Q: The target is the DUF7273 domain-containing protein from Caudoviricetes, the tailed phages. This is its sequence, which may be one domain of the whole: MSYLTPTEHDQRWDLSSELWTVSEELAIDGKPCNAEACAQLAIAVKNGEANILLAQGLLGHYENMIGA
The binder is a nanobody, numbered sequentially along the chain, and it starts as: DVQLVESGGGLVNPGGSLRLSCAASGRTSSIIITGWFRQAPGKEREFVVAILRSGKTEDAVSLEGRFTISRDNAKNTVYLQINSLRPEDTAVYYCASTGPPDFSSWDLEEYMAYWGQGTLVTVSS

This is the structural model for those sequences.
Amino acid sequence: MSYLTPTEHDQRWDLSSELWTVSEELAIDGKPCNAEACAQLAIAVKNGEANILLAQGLLGHYENMIGA
Amino acid sequence: DVQLVESGGGLVNPGGSLRLSCAASGRTSSIIITGWFRQAPGKEREFVVAILRSGKTEDAVSLEGRFTISRDNAKNTVYLQINSLRPEDTAVYYCASTGPPDFSSWDLEEYMAYWGQGTLVTVSS
Repeated sequence: MSYLTPTEHDQRWDLSSELWTVSEELAIDGKPCNAEACAQLAIAVKNGEANILLAQGLLGHYENMIGA
Repeated sequence: DVQLVESGGGLVNPGGSLRLSCAASGRTSSIIITGWFRQAPGKEREFVVAILRSGKTEDAVSLEGRFTISRDNAKNTVYLQINSLRPEDTAVYYCASTGPPDFSSWDLEEYMAYWGQGTLVTVSS
């Protein structure tokens, strides 16, 4: 990871926040392993380590698991 | 498991267009991302374009919008439309898809679990 542009920084912070919210919802929904995985992804996104497109796809996957 | 089969490659003139197909079979309901990659002779494989389960798409910025991905869910087939072909687009084109979610890698290409055999696109120089 290297220096992030301001636009990329904002995109990553927004995506990380969404992933963290979904992680909390997964935990409430009785899916603690998936909640932990989603939280780890949120951290990796914020740190510039995870590919944004991959994280967006996984966000959708985790969102679909809530209530399932 | 998922099997991916590319088709549609061939020889085309500069400025032409070509549509590649990627037919998926097997446990396709697990696919979160389907993408196209390419490898030119002597170069590393590179990302071209991908489509998410949601329908959202993203392409490599360096390709200037000449590559468009689409999906036909009824046929479990993803398409790559290549326009304004240039000699530097000559490469083997691979379709790839995600498998069951895991966290072994944060890199998109490394995350792809299933790969097709590749289809050769040659743009005459």
Where on the target does it sit?

A: On a mostly greasy surface built from two helical stretches and the loop joining them. The first stretch offers A37, Q40, L41 and A44, the loop offers E49, A50 and N51, and the second runs from L53 through L54, Q56, G57 and L58 to H61, Y62 and N64. In the starting model, the binder's CDR1 and CDR2 cover the second stretch, while CDR3 reaches across to the loop and the first. All the structures here are modelled and every binding outcome is computed from them, not measured, so whether any design really binds is unknown.

Q: Start with E58F + F103V. Binder E58, in CDR2, rests against target L53, and binder F103, in CDR3, rests against target A37. Does this pair damage binding?

A: It does; predicted binding suffers, and the incumbent stays. The model doesn't settle on a placement for either new side chain, so there are no new contacts to read. One mutation may be swapping a charged chain for a bulky ring that fits poorly, but the pair can't be separated.

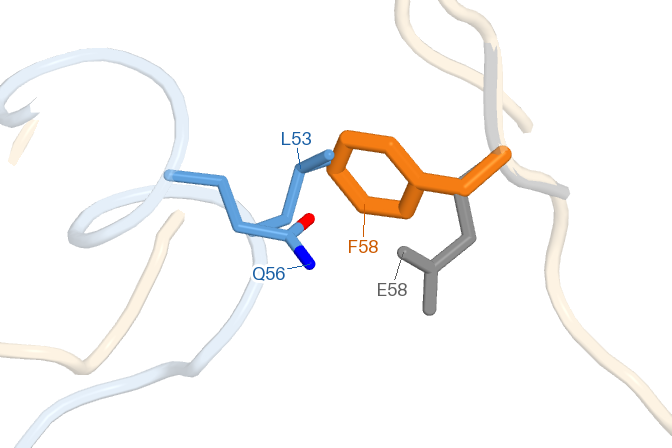
Close-up of E58F laid onto the earlier design's pose, with the old side chain gray, the new one orange, and target residues L53 and Q56 blue. These views use one predicted model apiece and draw its polar contacts as dashes; the text goes by what most predictions agree on, which may be fewer bonds.

Q: Next is R53Y + P101V. Binder R53, in CDR2, only grazes target N64, while P101, in CDR3, sits against target L58 and H61. What is the binding consequence?

A: Reduced binding, by prediction, so the incumbent is unchanged. Neither new residue has a dependable position in the model. Valine is greasy like proline but lacks its rigid ring, which may matter in a loop; the part played by R53Y stays unknown.

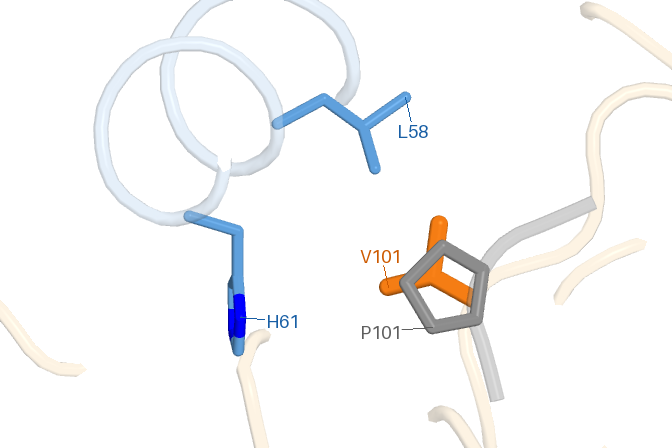
Close-up of P101V beside target residues L58 and H61.

Q: What happens to binding if we go with F103L + S105T? Both are in CDR3: F103 lies on target A37, and S105 comes only marginally near target L54.

A: It improves, according to the model, and this mutant becomes the incumbent, carrying L103 and T105. Yet L103 still lies on A37 and T105 is still marginal to L54, so the contacts don't explain the gain. Perhaps a smaller greasy chain is easier to fit against a small alanine, though the two mutations arrive together.

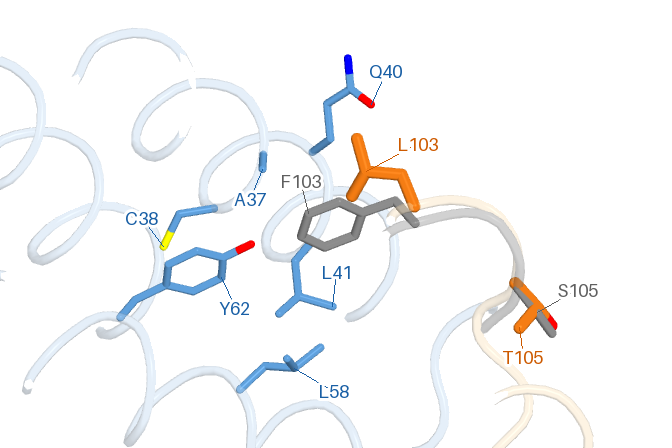
Close-up of F103L and S105T, with target residues A37, C38, Q40, L41, L58 and Y62.

Q: Now I32K + L52I. Binder I32, in CDR1, packs against target G57 and H61. Binder L52, in CDR2, packs against target L53, Q56 and G57. Does the mutant damage binding?

A: It does, and badly: predicted binding falls far below the incumbent, which stays. Neither replacement is placed with confidence. Lysine would bring a positive charge to a spot that held a greasy chain, a likely cost, but L52I may share the blame.

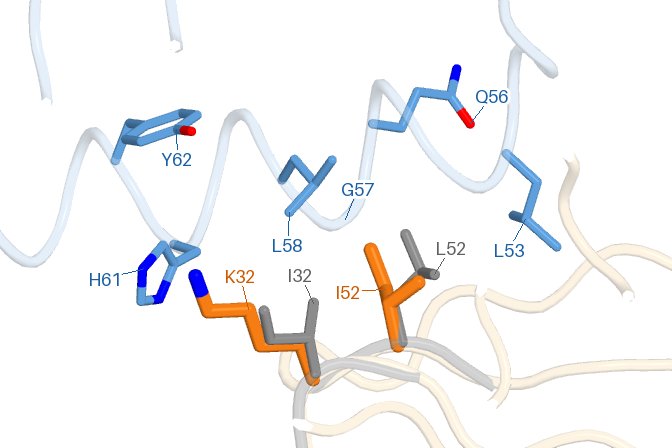
Close-up of I32K and L52I laid onto the earlier design's pose, with target residues L53, Q56, G57, L58, H61 and Y62.

Q: Take position 52 alone, then: L52F, replacing the leucine that touches target L53, Q56 and G57. Summarise the consequence.

A: Strongly reduced binding, as computed, with the incumbent kept. This is a single mutation, so the loss belongs to it. The model can't place the phenylalanine reliably; the ring is probably too large for the space leucine fills.

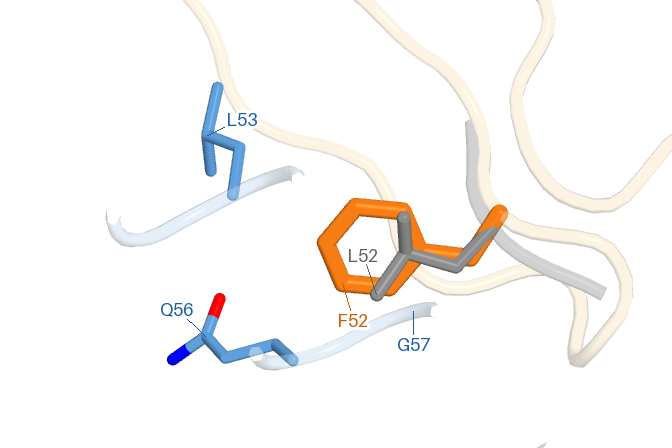
Close-up of L52F, with target residues L53, Q56 and G57.

Q: What happens to binding if we go with P101V + Y111L? P101 sits against target L58 and H61, and Y111, also in CDR3, against target L54 and L58.

A: It gets much weaker in the prediction, and the incumbent holds. Both new side chains lack a trustworthy position. Y111L gives up an aromatic ring, which may remove useful surface over the two target leucines, but P101V is changed at the same time.

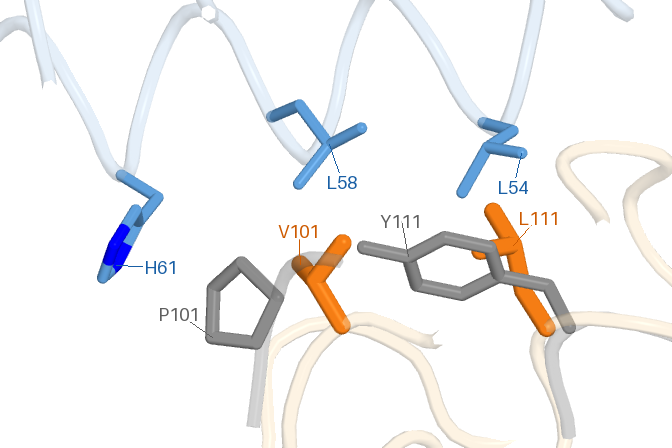
Close-up of P101V and Y111L laid onto the earlier design's pose, with target residues L54, L58 and H61.

Q: And I32Y + P101S? Binder I32 covers target G57 and H61, and P101 covers L58 and H61. Does this damage binding?

A: It does; binding is expected to suffer heavily, and the incumbent remains. The model is unsure where either residue goes. Both mutations add a hydroxyl where the binder had purely greasy side chains, a plausible shared weakness, but their separate effects are hidden.

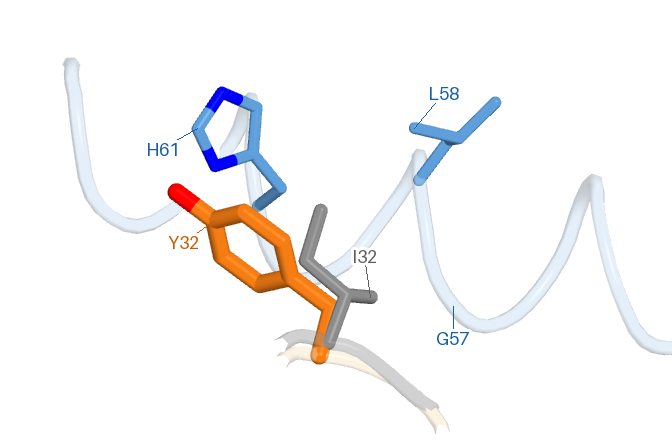
Close-up of I32Y laid onto the earlier design's pose, with target residues G57, L58 and H61.

Q: Consider L52V + L103M. Binder L52 still touches target L53, Q56 and G57, and L103 touches A37. What is the consequence for binding?

A: Reduced binding, again by prediction, and the incumbent stays. V52 keeps L53 and G57 but loses Q56, as a shorter side chain might. M103 keeps A37 and adds Q40, which evidently isn't enough to rescue the pair.

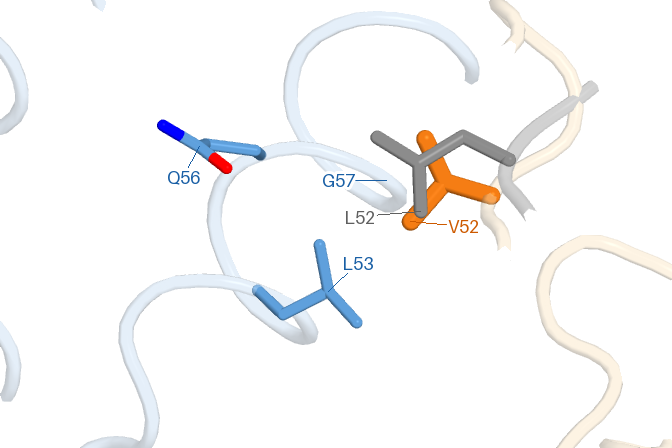
Close-up of L52V, with target residues L53, Q56 and G57.

Q: What happens to binding if we go with E58Q, where the CDR2 glutamate rests on target L53?

A: It improves in the model, and Q58 joins L103 and T105 in the new incumbent. Q58 rests on the same leucine as before. The two side chains are close in size, so the likely difference is charge: a neutral amide should sit more comfortably beside a greasy residue.

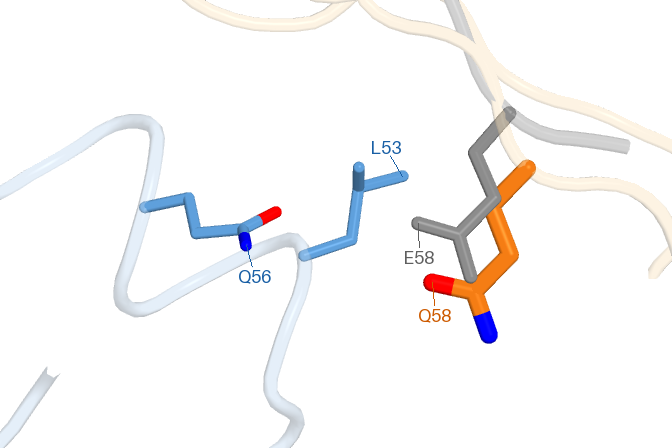
Close-up of E58Q, with target residues L53 and Q56.

Q: With Q58 in place, try L52V by itself. The leucine is still on target L53, Q56 and G57. Does the mutation damage binding?

A: It does; predicted binding suffers, and leucine is kept. V52 again holds L53 and G57 without Q56, while the unchanged L103 picks up Q40. With no partner mutation, the loss can be put down to valine, probably because it is too short. That leaves L103M untested on its own.

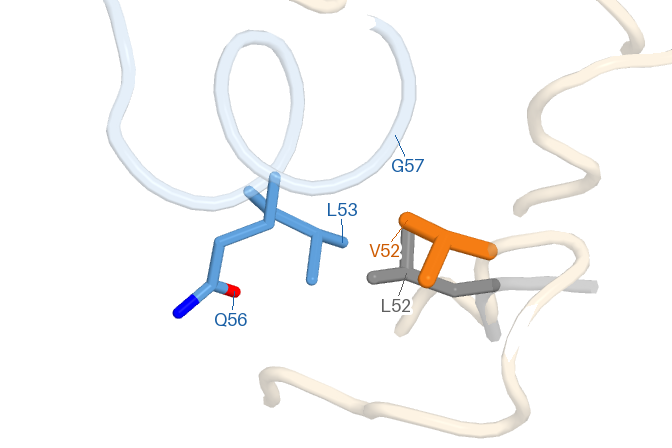
Close-up of L52V in the incumbent carrying Q58, with target residues L53, Q56 and G57.

Q: Next, A50G + W106T. Binder A50, in CDR2, is only marginally near target L53. Binder W106, in CDR3, lies over target L41, A44, E49 and A50, and its backbone hydrogen-bonds with the backbone of N51. Summarise the consequence.

A: Greatly reduced binding, as modelled; the incumbent is untouched. Neither new residue has a clear place. Threonine is far smaller than tryptophan and would leave much of that surface uncovered, which is the likelier problem, though A50G can't be cleared.

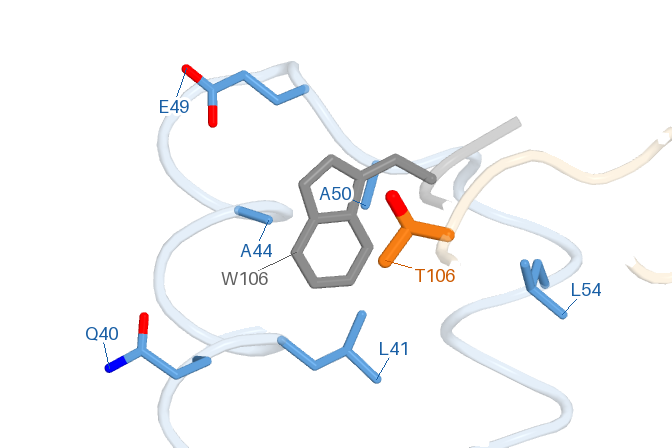
Close-up of W106T, with target residues Q40, L41, A44, E49, A50 and L54.

Q: What happens to binding if we go with W106I alone, given the same broad contacts from that tryptophan?

A: It gets far weaker in the prediction, and the incumbent stays. This time the loss is down to position 106 only. Isoleucine is greasy, yet the model can't place it firmly, so greasiness alone seems insufficient; what is missing may be a broad aromatic ring.

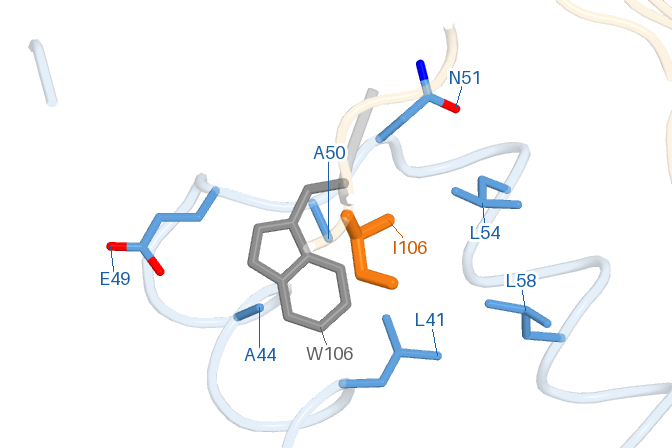
Close-up of W106I, with target residues L41, A44, E49, A50, N51, L54 and L58.

Q: A50I + P101K, then. Binder A50 is still marginal to target L53, and in the incumbent P101 now touches only H61. Does the pair damage binding?

A: It does, severely, by prediction, and the incumbent remains. Neither side chain has a reliable position. Lysine trades a compact, neutral residue for a long, charged one, and isoleucine adds bulk at position 50; either could be at fault.

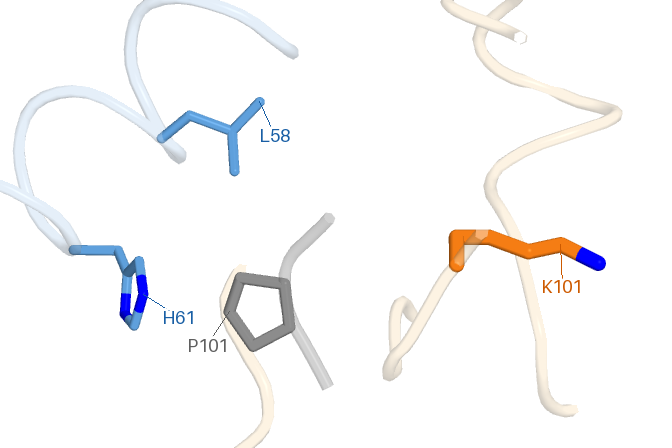
Close-up of P101K laid onto the earlier design's pose, with target residues L58 and H61.

Q: Now D102E + W106Y, both in CDR3. Binder D102 is only marginally near target L58, and W106 has its contacts with L41, A44, E49, A50 and N51. What is the consequence?

A: Greatly enhanced binding, as computed, and E102 and Y106 enter the incumbent. Y106 keeps all the tryptophan's contacts, including the backbone hydrogen bond with N51, while E102 has no lasting contact with the target. L103 now also reaches L41. Tyrosine may succeed by staying aromatic in a smaller form, but the two mutations weren't separated.

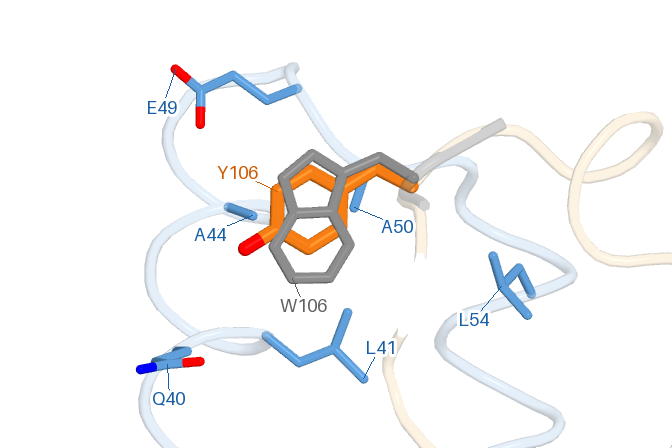
Close-up of W106Y, with target residues Q40, L41, A44, E49, A50 and L54.

Q: What happens to binding if we go with I32F + I33L, both in CDR1? Binder I32 now packs against target G57 and L58, and I33 against L54 and G57.

A: It gets much weaker in the model, so both isoleucines stay. F32 keeps its contacts and adds L54, but L33 moves off L54 and G57 onto L53. The bulkier ring may be disturbing the fit between the chains, though the contacts don't show which mutation costs more.

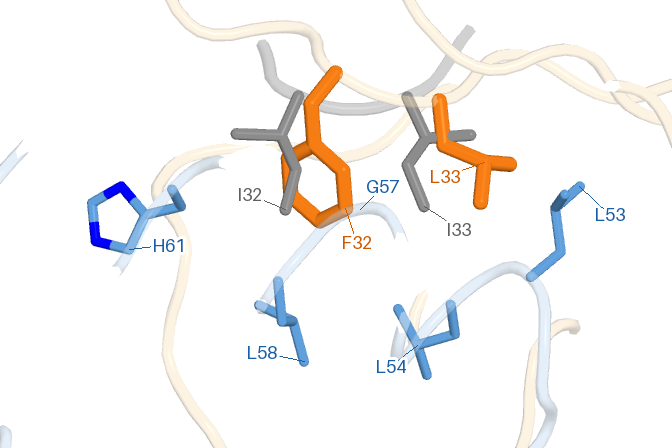
Close-up of I32F and I33L, with target residues L53, L54, G57, L58 and H61.

Q: And Q58Y + L108V? Binder Q58 rests on target L53, and L108, in CDR3, on N51 and L54. Does this damage binding?

A: It does; predicted binding drops sharply, and the incumbent holds. Both new residues are poorly resolved in the model. Tyrosine is much bulkier than glutamine and valine is shorter than leucine, so either change in size could spoil the fit.

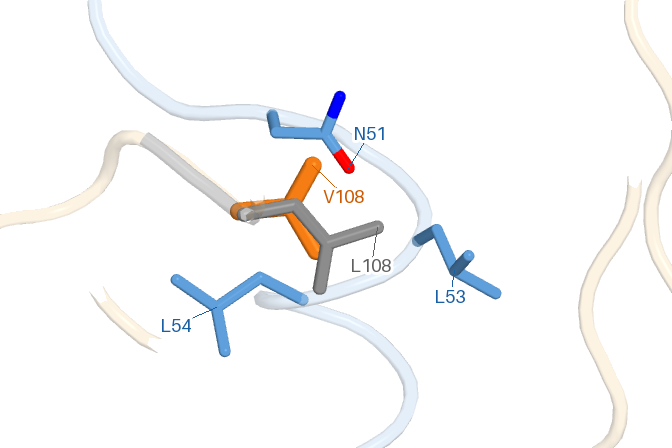
Close-up of L108V, with target residues N51, L53 and L54.

Q: Try L52D, again replacing the leucine on target L53, Q56 and G57. Summarise the consequence.

A: Greatly reduced binding, by prediction, and the leucine stays. D52 keeps only L53. Q58 gains a hydrogen bond to N51, but I32 lets go of L58. A negative charge in a greasy contact is the probable cause, and the new hydrogen bond doesn't make up for it.

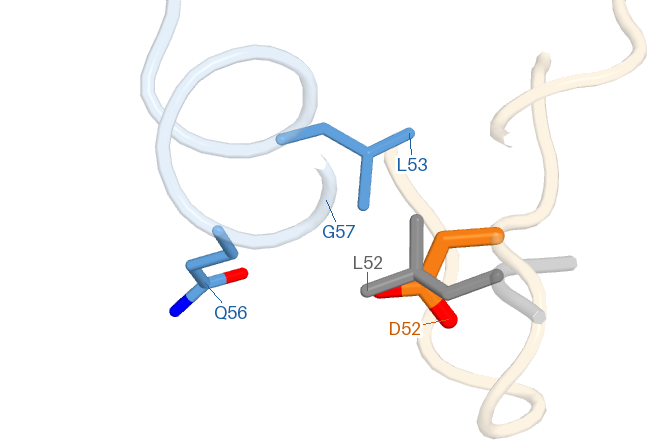
Close-up of L52D, with target residues L53, Q56 and G57.

Q: Which design comes out best overall?

A: The incumbent formed by D102E + W106Y, which also carries F103L, S105T and E58Q. It is predicted to bind far better than the start, through a confidently modelled interface. Its sequence is: DVQLVESGGGLVNPGGSLRLSCAASGRTSSIIITGWFRQAPGKEREFVVAILRSGKTQDAVSLEGRFTISRDNAKNTVYLQINSLRPEDTAVYYCASTGPPELSTYDLEEYMAYWGQGTLVTVSS

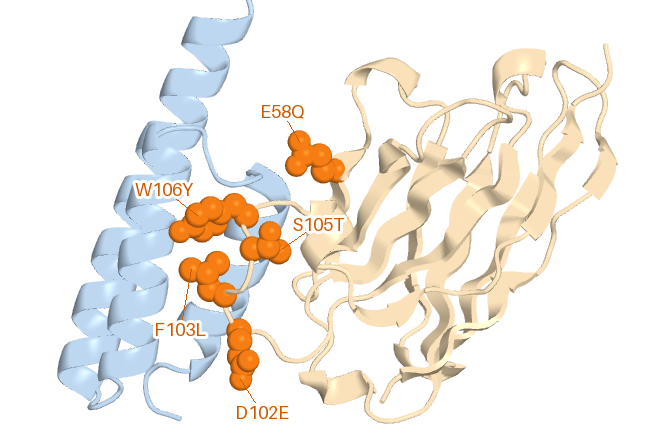
The whole final complex, with the target pale blue, the binder pale orange, and the side chains that differ from the start shown as orange spheres.

Q: So what does this target want from a binder?

A: The predictions favor a snug, mostly greasy surface with an aromatic residue at its CDR3 edge. The clearest lesson is binder position 52, which wants leucine against target L53, Q56 and G57: valine, phenylalanine and aspartate each lose on their own. Position 106 wants a broad aromatic over L41, A44, E49 and A50. Isoleucine fails there alone, and tyrosine looks better than tryptophan, with the caveat that D102E came with it.

At position 58, beside L53, neutral glutamine beats glutamate; the aromatics tried there lost, but always with a partner mutation. Position 103 seems to suit leucine, facing A37 and L41, though that gain was shared with S105T.

The rest is more tentative, because the mutations came in pairs. Isoleucine at 32 and 33, proline at 101, leucine at 108 and tyrosine at 111 were never improved upon, so they are best left alone. What to avoid is charge within the greasy contacts, and side chains that are too large or too small for a space already well filled.